Designing a minibinder against a Brevibacillus PilZ domain protein

A tryptophan, with its broad aromatic ring, is the landmark of this site on a PilZ domain-containing protein from Brevibacillus. Nearby runs a target strand whose backbone is available for pairing. Every structure and outcome here is computed, not measured.

Target sequence: MESIIQIRKGNRVIEGHVTYEEGDLIEAVFPSPLDVTVGDQLPCLLTADYETINTFEAVVVAKDKNRLFLFHSPTAAEFREQRRRYPRFDMEVKGWIQYPTQEPDSFFSVYSQMVYLVNLSLGGLAFRSDKQIPADQHIVFSFELYGRNRPDGVVKTDLVIIHERIEGPNYFYGCTIKGINARHFHNLRKYILHRQIEERRQVKIE

Starting binder, 71 residues: MNEDEKEDELIELLLDLVEILDKKGIRDKETVLKIIEEFKKFLEEEGYEVVVEDVQVSEDFIQGKFRKIKK

Predicted structure:
Amino acid sequence: MESIIQIRKGNRVIEGHVTYEEGDLIEAVFPSPLDVTVGDQLPCLLTADYETINTFEAVVVAKDKNRLFLFHSPTAAEFREQRRRYPRFDMEVKGWIQYPTQEPDSFFSVYSQMVYLVNLSLGGLAFRSDKQIPADQHIVFSFELYGRNRPDGVVKTDLVIIHERIEGPNYFYGCTIKGINARHFHNLRKYILHRQIEERRQVKIE
Amino acid sequence: MNEDEKEDELIELLLDLVEILDKKGIRDKETVLKIIEEFKKFLEEEGYEVVVEDVQVSEDFIQGKFRKIKK
């Protein structure tokens, strides 16, 4: 699939070739280095395979010679229809899960325990536990993407467990994110974007 | 606020408390119990009433067991 992106700066239109598009990130290569600065907001026109024309504003989030990394938010329709495919990342990050249990005779318990986040995407995650988690519980999961004391890396989510896999002493849980506040969603989206850019910088451009 | 919504709020507050204790690494049973009892005073001011039945603490989890009181 070949995609062309046209960027307007001032009265000039500059055409490049899209080399990567996933989630909120576009990577494009241009004939020569562009006179743009990280943080610039540029009008863009993206043309894909004869039929799709998208106009939007994008923010320059990184550049490397004639290669440009552009961020653009999804429209409400795109997000609702899940038209964008976001990547998944493997990791091992300490987290904390909380859940209640109902017991007979007006008793209830609340639990907190440490687990490990092992896979993360914009709408789901997986964690590893050394104890079995009841699948029908209200589940809260929090983790810190950059380690402790970084408020821009804090994520707290309400989860639904959709998959359990047992492997030796470990229980692996695949989950859908049922709820997340706007600040924590921003932290998650920012992390995913930064991981995407970092991985693309490792890919050689010919 | 009806009784079901008030009960859900109580559970959420207690979940938040055990999260904080767990993340701070507090593993002394007497200390956990003392903190929960102080938090209980706050809950009573907000109109919740609950009895702490038991607390279990290990290196990697905290459990609080409670009994609801209806007025």
């Amino acid at each position: 699939m070949e995609s062309i992106i046209q960027i307007r700066k001032g009265n000039r239109v500059i055409e490049g070739h899209v080399t990567y598009e996933e989630g909120d990130l576009i990577e494009a290569v241009f004939p020569s280095p562009l006179d743009v600065t990280v943080g610039d907001q540029l009008p863009c026109l993206l043309t894909a395979d004869y039929e799709t024309i998208n106009t939007f504003e994008a923010v320059v989030v990184a550049k490397d010679k004639n290669r440009l990394f552009l961020f653009h938010s999804p429209t409400a329709a795109e997000f609702r229809e899940q038209r964008r495919r976001y990547p998944r990342f493997d990791m091992e990050v300490k987290g904390w899960i909380q859940y209640p249990t109902q017991e007979p005779d007006s008793f209830f318990s609340v639990y907190s325990q440490m687990v490990y986040l092992v896979n993360l995407s914009l709408g789901g995650l997986a964690f590893r536990s050394d104890k079995q988690i009841p699948a029908d519980q209200h589940i809260v999961f929090s983790f810190e993407l950059y380690g402790r004391n970084r408020p821009d890396g804090v994520v707290k989510t309400d989860l639904v467990i959709i998959h359990e896999r047992i492997e030796g002493p470990n229980y692996f849980y695949g989950c859908t994110i049922k709820g997340i506040n706007a600040r924590h969603f921003h932290n998650l989206r920012k992390y995913i974007l930064h991981r995407q850019i970092e991985e693309r910088r490792q890919v050689k451009i010919e | 606020m009806n009784e079901d919504e008030k009960e859900d709020e109580l559970i959420e507050l207690l979940l938040d408390l055990v999260e904080i204790l767990d993340k701070k690494g507090i593993r002394d049973k007497e200390t956990v119990l003392k903190i929960i009892e102080e938090f209980k005073k706050f809950l009573e001011e907000e109109g919740y009433e609950v009895v702490v039945e038991d607390v279990q603490v290990s290196e990697d989890f905290i459990q609080g067991k409670f009994r609801k009181i209806k007025k």

The binder lays its first helix near that tryptophan, Trp96, and pairs its second strand with the target stretch from Ser106 to Met114. Below, residues numbered 96 or higher are the target's, and lower numbers are the binder's. Each design is made from and compared with the baseline, the best design so far.

1. What do I11T, L15M, F61S and Q63V do together? On the helix, Ile11 touches Pro100 and Phe108, while Leu15 meets Gln98, Tyr99, Pro100 and Val110. On the second strand, Phe61 contacts Gln113 and Lys131, and Gln63 hydrogen-bonds to Ser109 and Tyr111. Result: a predicted gain, and all four replacements enter the baseline. Thr11 keeps Pro100, Ser61 keeps Gln113, and Val63 rests against Tyr111 without the hydrogen bonds. Flexible Met15 reaches Val140 and valine suits a strand, but no replacement can be credited alone.

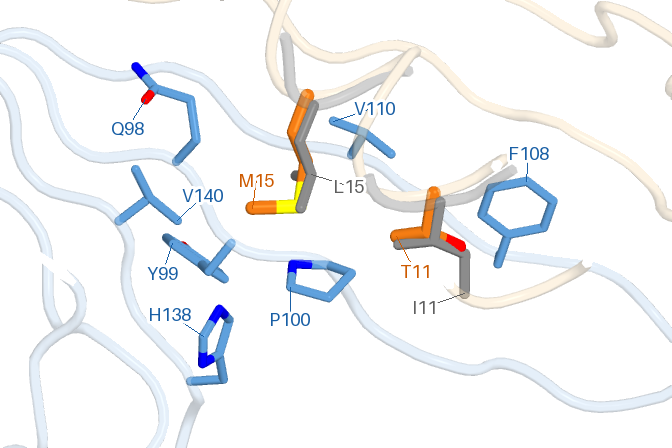
L15M and I11T near Pro100, Phe108 and Val140, with old side chains gray, new ones orange and target residues blue. Throughout, dashed lines are the polar contacts of just the one model drawn; a bond that most other predictions lack is treated as absent in the text.

2. How do E53L and R67L fare? Glu53, on the first strand, lies against Phe107, and Arg67, on the second, touches Ser106 and Phe107. Result: the design scores below the baseline. The leucines keep the same partners, so the contacts do not explain the loss.

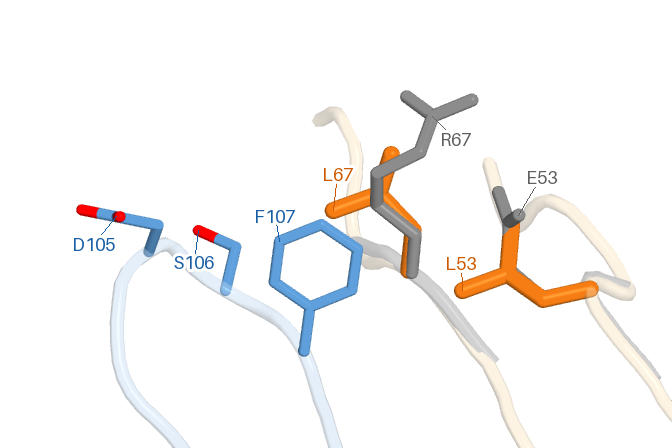
R67L and E53L beside Ser106 and Phe107.

3. What happens with S61R and I62Y? Ser61 touches Gln113, and Ile62 pairs its backbone with Ser112. Result: a large predicted loss, with no reliable placement of the binder. Tyrosine may crowd the strand pairing, or arginine may be repelled by nearby Lys131.

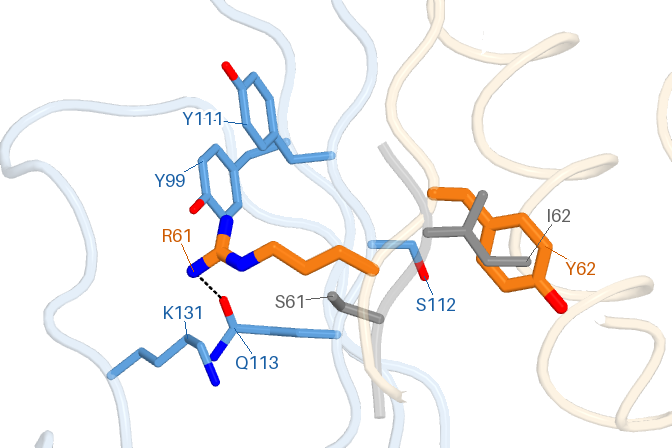
S61R and I62Y near Ser112, Gln113 and Lys131.

4. What is the effect of D22Q with F66Y? Helix residue Asp22 touches Trp96 and hydrogen-bonds to Ser112 and the Gln113 backbone. Phe66 pairs with the Phe108 backbone and nestles against Phe108 and Val110. Result: the pair is expected to hurt binding badly, and the docking becomes uncertain. Tyrosine may push a hydroxyl into a nonpolar pocket, or glutamine may miss the local hydrogen bonds.

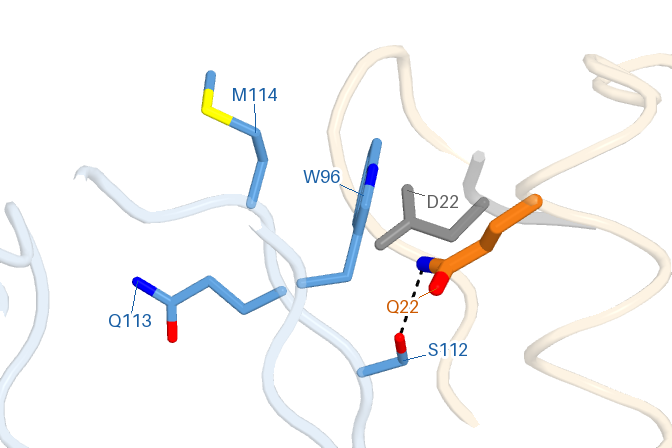
D22Q among Trp96, Ser112 and Gln113.

5. Do K23V and E53I change the picture? Lys23, on the helix, leans on Trp96, and Glu53 on Phe107. Result: the design scores about level, and the baseline stays. Both branched side chains keep their aromatic partners, and Arg67 gains a hydrogen bond to the Asp105 backbone. Neither original charge seems essential.

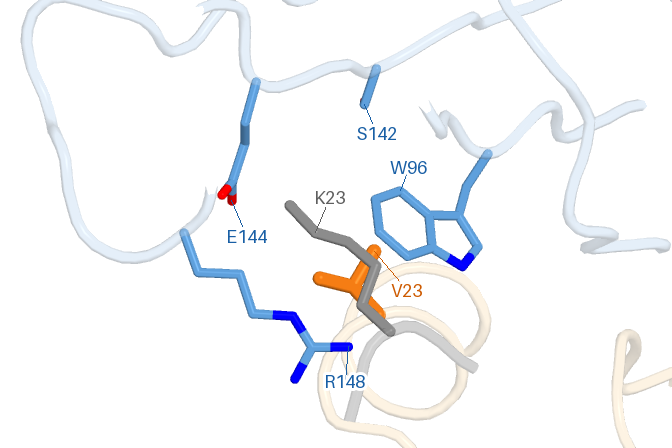
K23V near Trp96 and Glu144.

6. What follows from K23R, D60N, G64V and K68A? Lys23 touches Trp96. Loop residue Asp60 pairs with the Met114 backbone and forms a salt bridge with Lys131, though it sits near the like-charged Asp130. Gly64 pairs with Val110, while Lys68 pairs with Ser106 and touches Phe108. Result: the design is inferior by the score. Arg23 moves to Val154, Asn60 loses the salt bridge, and Ala68 has no stable contact. Val64 keeps its backbone bond, but Leu14 and Val50 leave Phe108. Despite fresh contacts elsewhere, thinner coverage of that ring may explain the loss.

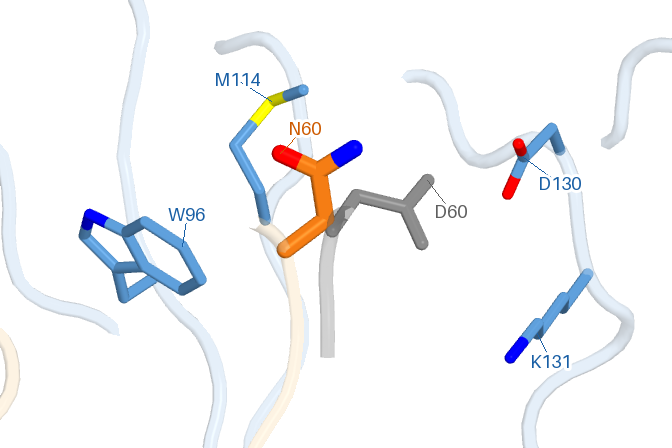
D60N beside Met114, Asp130 and Lys131.

7. What comes of D16N and E53W? Asp16, on the helix, forms a salt bridge with Lys156, and Glu53 touches Phe107. Result: no real predicted change, so neither is kept. Asn16 only grazes Lys156, while Trp53 stays against Phe107. Unless the effects cancel, this salt bridge and the size of residue 53 both matter little.

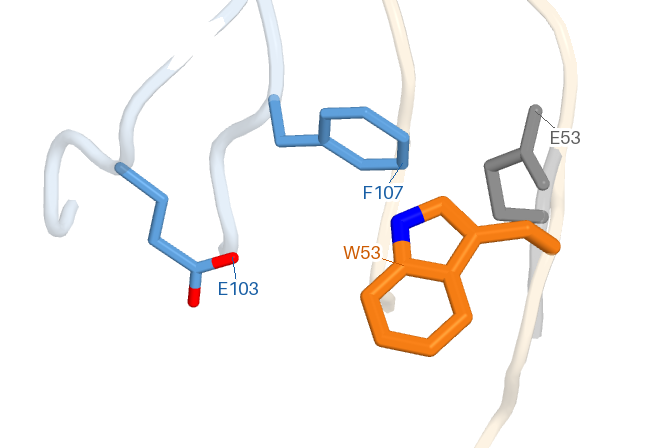
E53W near Glu103 and Phe107.

8. Where do V18P, G64E, R67E and K68M lead? Helix residue Val18 touches Ser112. Gly64 pairs with Val110, Arg67 meets Ser106 and Phe107, and Lys68 meets Ser106 and Phe108. Result: the design scores far below the baseline and has no trustworthy bound arrangement. Proline tends to break helices, and glutamate may not fit the space at Gly64.

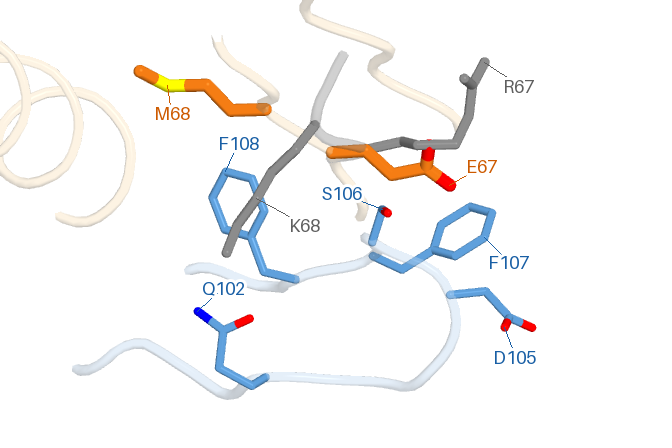
R67E and K68M near Ser106, Phe107 and Phe108, laid onto the baseline's pose.

9. How does the interface respond to M15S and V50I? Met15 spans Gln98, Pro100, Val110 and Val140, and Val50, on the first strand, touches Phe108. Result: the pair is predicted to impair binding severely, leaving the binder's position unresolved. Small, polar serine probably leaves the nonpolar patch uncovered, although the bulkier Ile50 could contribute.

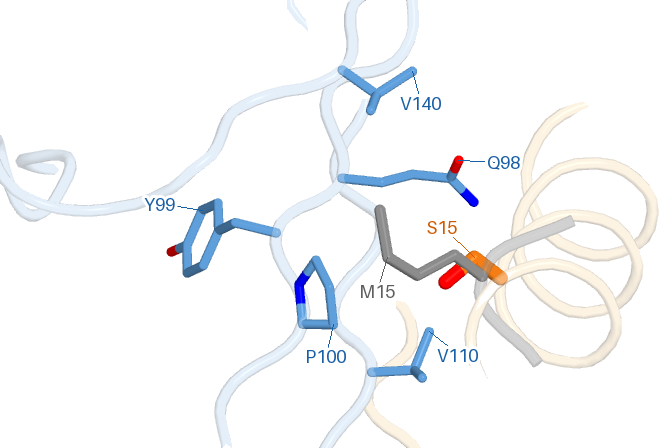
M15S facing Gln98, Pro100, Val110 and Val140.

10. What about V50K and K68R? Val50 and Lys68 both lie against Phe108, and Lys68 also pairs with Ser106. Result: a large predicted loss, without a dependable model of the complex. Arginine preserves the charge at 68, so the likelier culprit is lysine bringing a charge into the nonpolar cluster around Phe108.

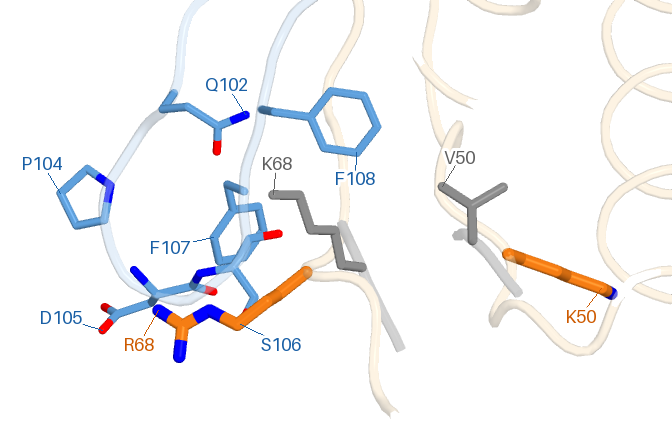
K68R and V50K around Ser106 and Phe108, laid onto the baseline's pose.

11. How do V18L, E19Q, R67F and K68E combine? Val18 touches Ser112. Its neighbor Glu19 touches Gln98, hydrogen-bonds to Ser142 and forms a salt bridge with Lys156. Arg67 and Lys68 line the stretch from Ser106 to Phe108. Result: the design is far inferior by the score, and its docking is unreliable. Glutamine cannot form the salt bridge and leucine may crowd the helix contact, but the four effects cannot be separated.

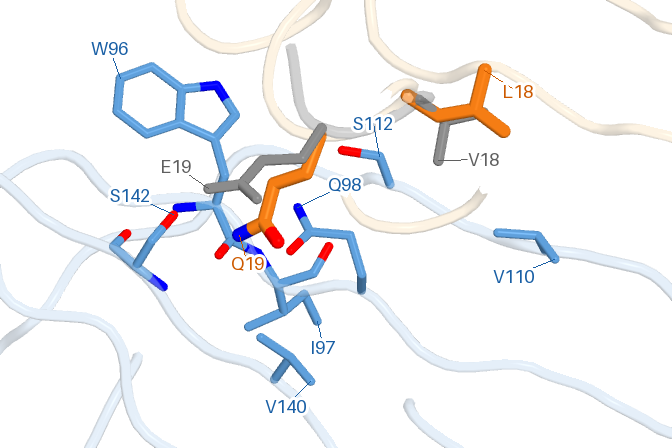
E19Q and V18L near Gln98, Ser112 and Ser142, laid onto the baseline's pose.

12. What do V18A and D60E bring? Val18 meets Ser112, while Asp60 sits against Met114, near Asp130 and Lys131. Result: they are expected to hurt binding greatly, and no clear bound position emerges. Alanine may leave a gap beneath the helix, or the longer glutamate may press its charge toward Asp130.

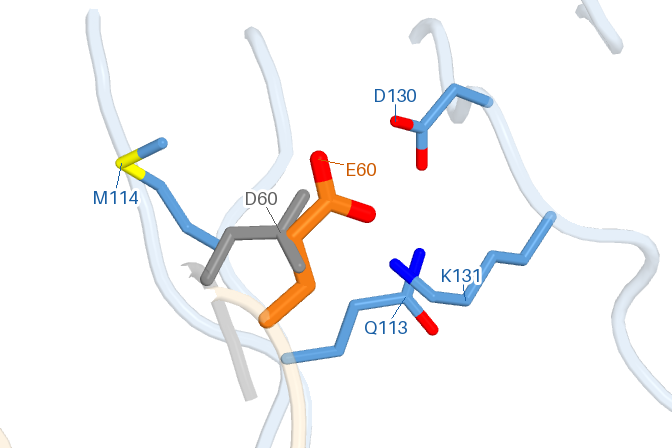
D60E near Met114, Asp130 and Lys131, laid onto the baseline's pose.

13. What happens with D16E, K23R, D60N and F66W? Asp16 and Asp60 form salt bridges with Lys156 and Lys131 respectively, Lys23 touches Trp96, and Phe66 sits against Phe108 and Val110. Result: the design falls far below the baseline in score, with no credible docking. Design 6 still docks with K23R and D60N, so suspicion falls mainly on tryptophan overfilling the space at 66.

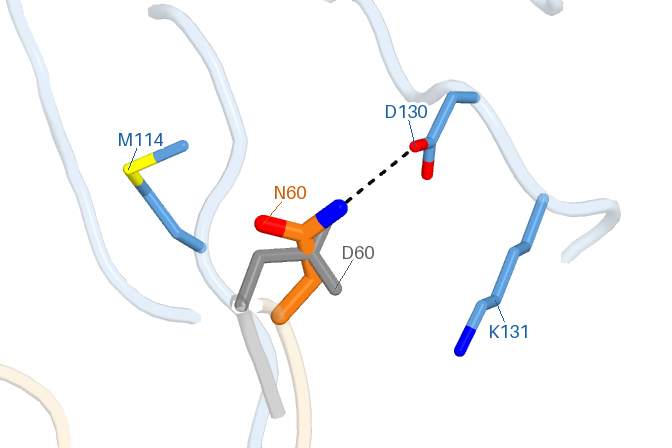
D60N with Met114, Asp130 and Lys131.

14. What is the effect of V18T and K68Y? Val18 contacts Ser112, and Lys68 contacts Ser106 and Phe108. Result: a large predicted loss, with the binder's placement in doubt. Threonine has valine's shape but adds polarity beneath the helix, while tyrosine brings a rigid ring near Phe108. Either could be responsible.

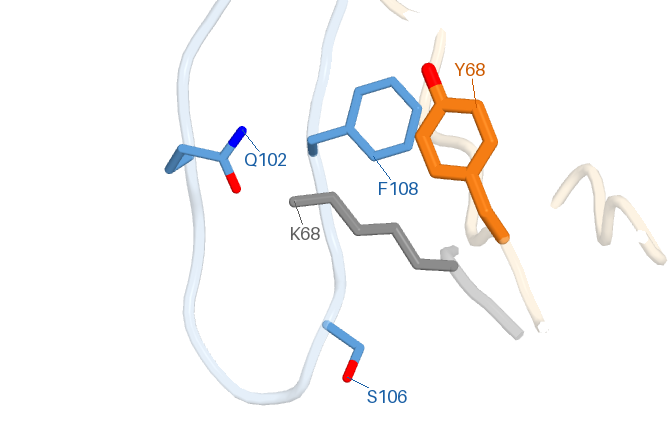
K68Y near Ser106 and Phe108, laid onto the baseline's pose.

15. How do E19L, E53W, K65I and K68P fare? Glu19 bonds with Ser142 and Lys156, Glu53 touches Phe107, Lys65 only brushes Phe108 and Ser109, and Lys68 pairs with Ser106. Result: the set is predicted to impair binding sharply, and the complex is uncertain. E53W appears tolerated in design 7. More likely causes are leucine, which cannot make glutamate's polar bonds, and proline, which lacks a backbone NH for strand pairing.

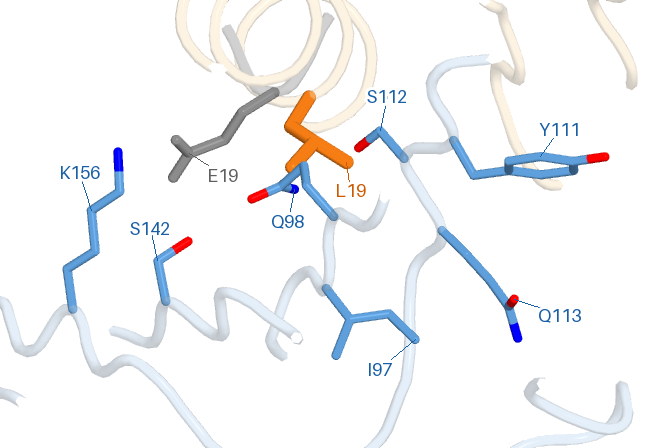
E19L near Gln98, Ser142 and Lys156, laid onto the baseline's pose.

16. What comes of D22H and K23R? Both positions touch Trp96, and Asp22 also hydrogen-bonds to Ser112 and the Gln113 backbone. Result: the design scores above the baseline, and both replacements are carried forward. His22 gives up the Gln113 bond but keeps the one to Ser112, and its ring lies against Trp96, Gln113 and Met114. Arg23 stays on Trp96, forms a salt bridge with Glu144 and hydrogen-bonds through its backbone to Arg148. These added contacts plausibly explain the gain. Arg23 misses Glu144 in design 6, so its benefit may depend on its neighbors.

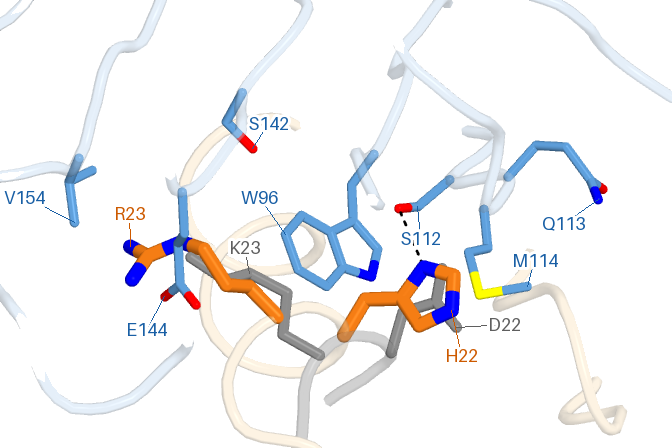
D22H and K23R around Trp96, Ser112, Met114 and Glu144.

17. What do L10F and I62E do? Leu10, on the helix, makes only glancing contact with Phe108, and Ile62 pairs with Ser112. Result: the design is much inferior by the score, with no convincing bound position. Glutamate suits a strand less well than isoleucine and may disturb the pairing, or phenylalanine may crowd Phe108.

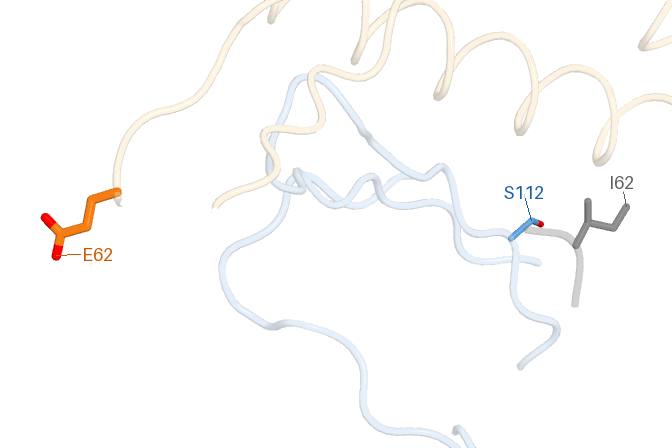
I62E beside Ser112, laid onto the baseline's pose.

The best design overall is design 16, which carries I11T, L15M, D22H, K23R, F61S and Q63V. It scores above the start, and its interface is predicted with confidence.

Final sequence: MNEDEKEDELTELLMDLVEILHRKGIRDKETVLKIIEEFKKFLEEEGYEVVVEDVQVSEDSIVGKFRKIKK

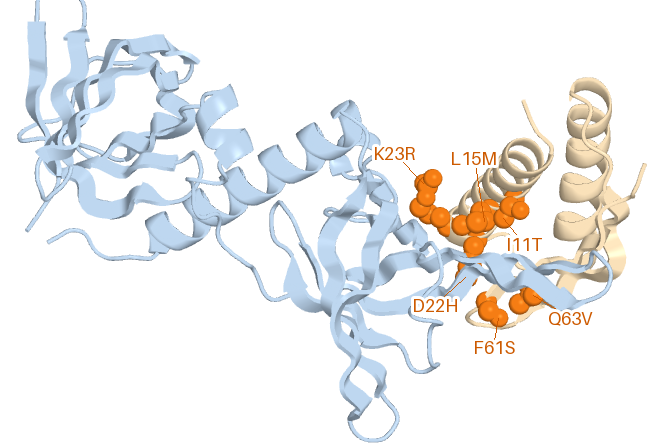
The final complex, with the target pale blue, the binder pale orange and side chains that differ from the start as orange spheres.

What does this target want? The predictions favor a binder strand whose backbone pairs with Ser106, Phe108, Val110, Ser112 and Met114 through positions 68, 66, 64, 62 and 60. They favor nonpolar cover for Phe108 and Val110 from Leu14, Val18, Val50 and Phe66, with a long nonpolar side chain at 15 reaching Pro100 and Val140. On the polar side, they favor glutamate at 19 for Ser142 and Lys156, and histidine and arginine together at 22 and 23 around Trp96 and Glu144.

Position 53 appears permissive, and the charge at 16 seems optional. The predictions disfavor proline in the helix or paired strand, polar side chains at 15 or 50, and larger rings at 66. Every design that alters Val18, Glu19, Asp60, Ile62, Gly64 or Lys68 also scores lower. Because replacements always come in groups, these cautions remain inferences about the individual positions.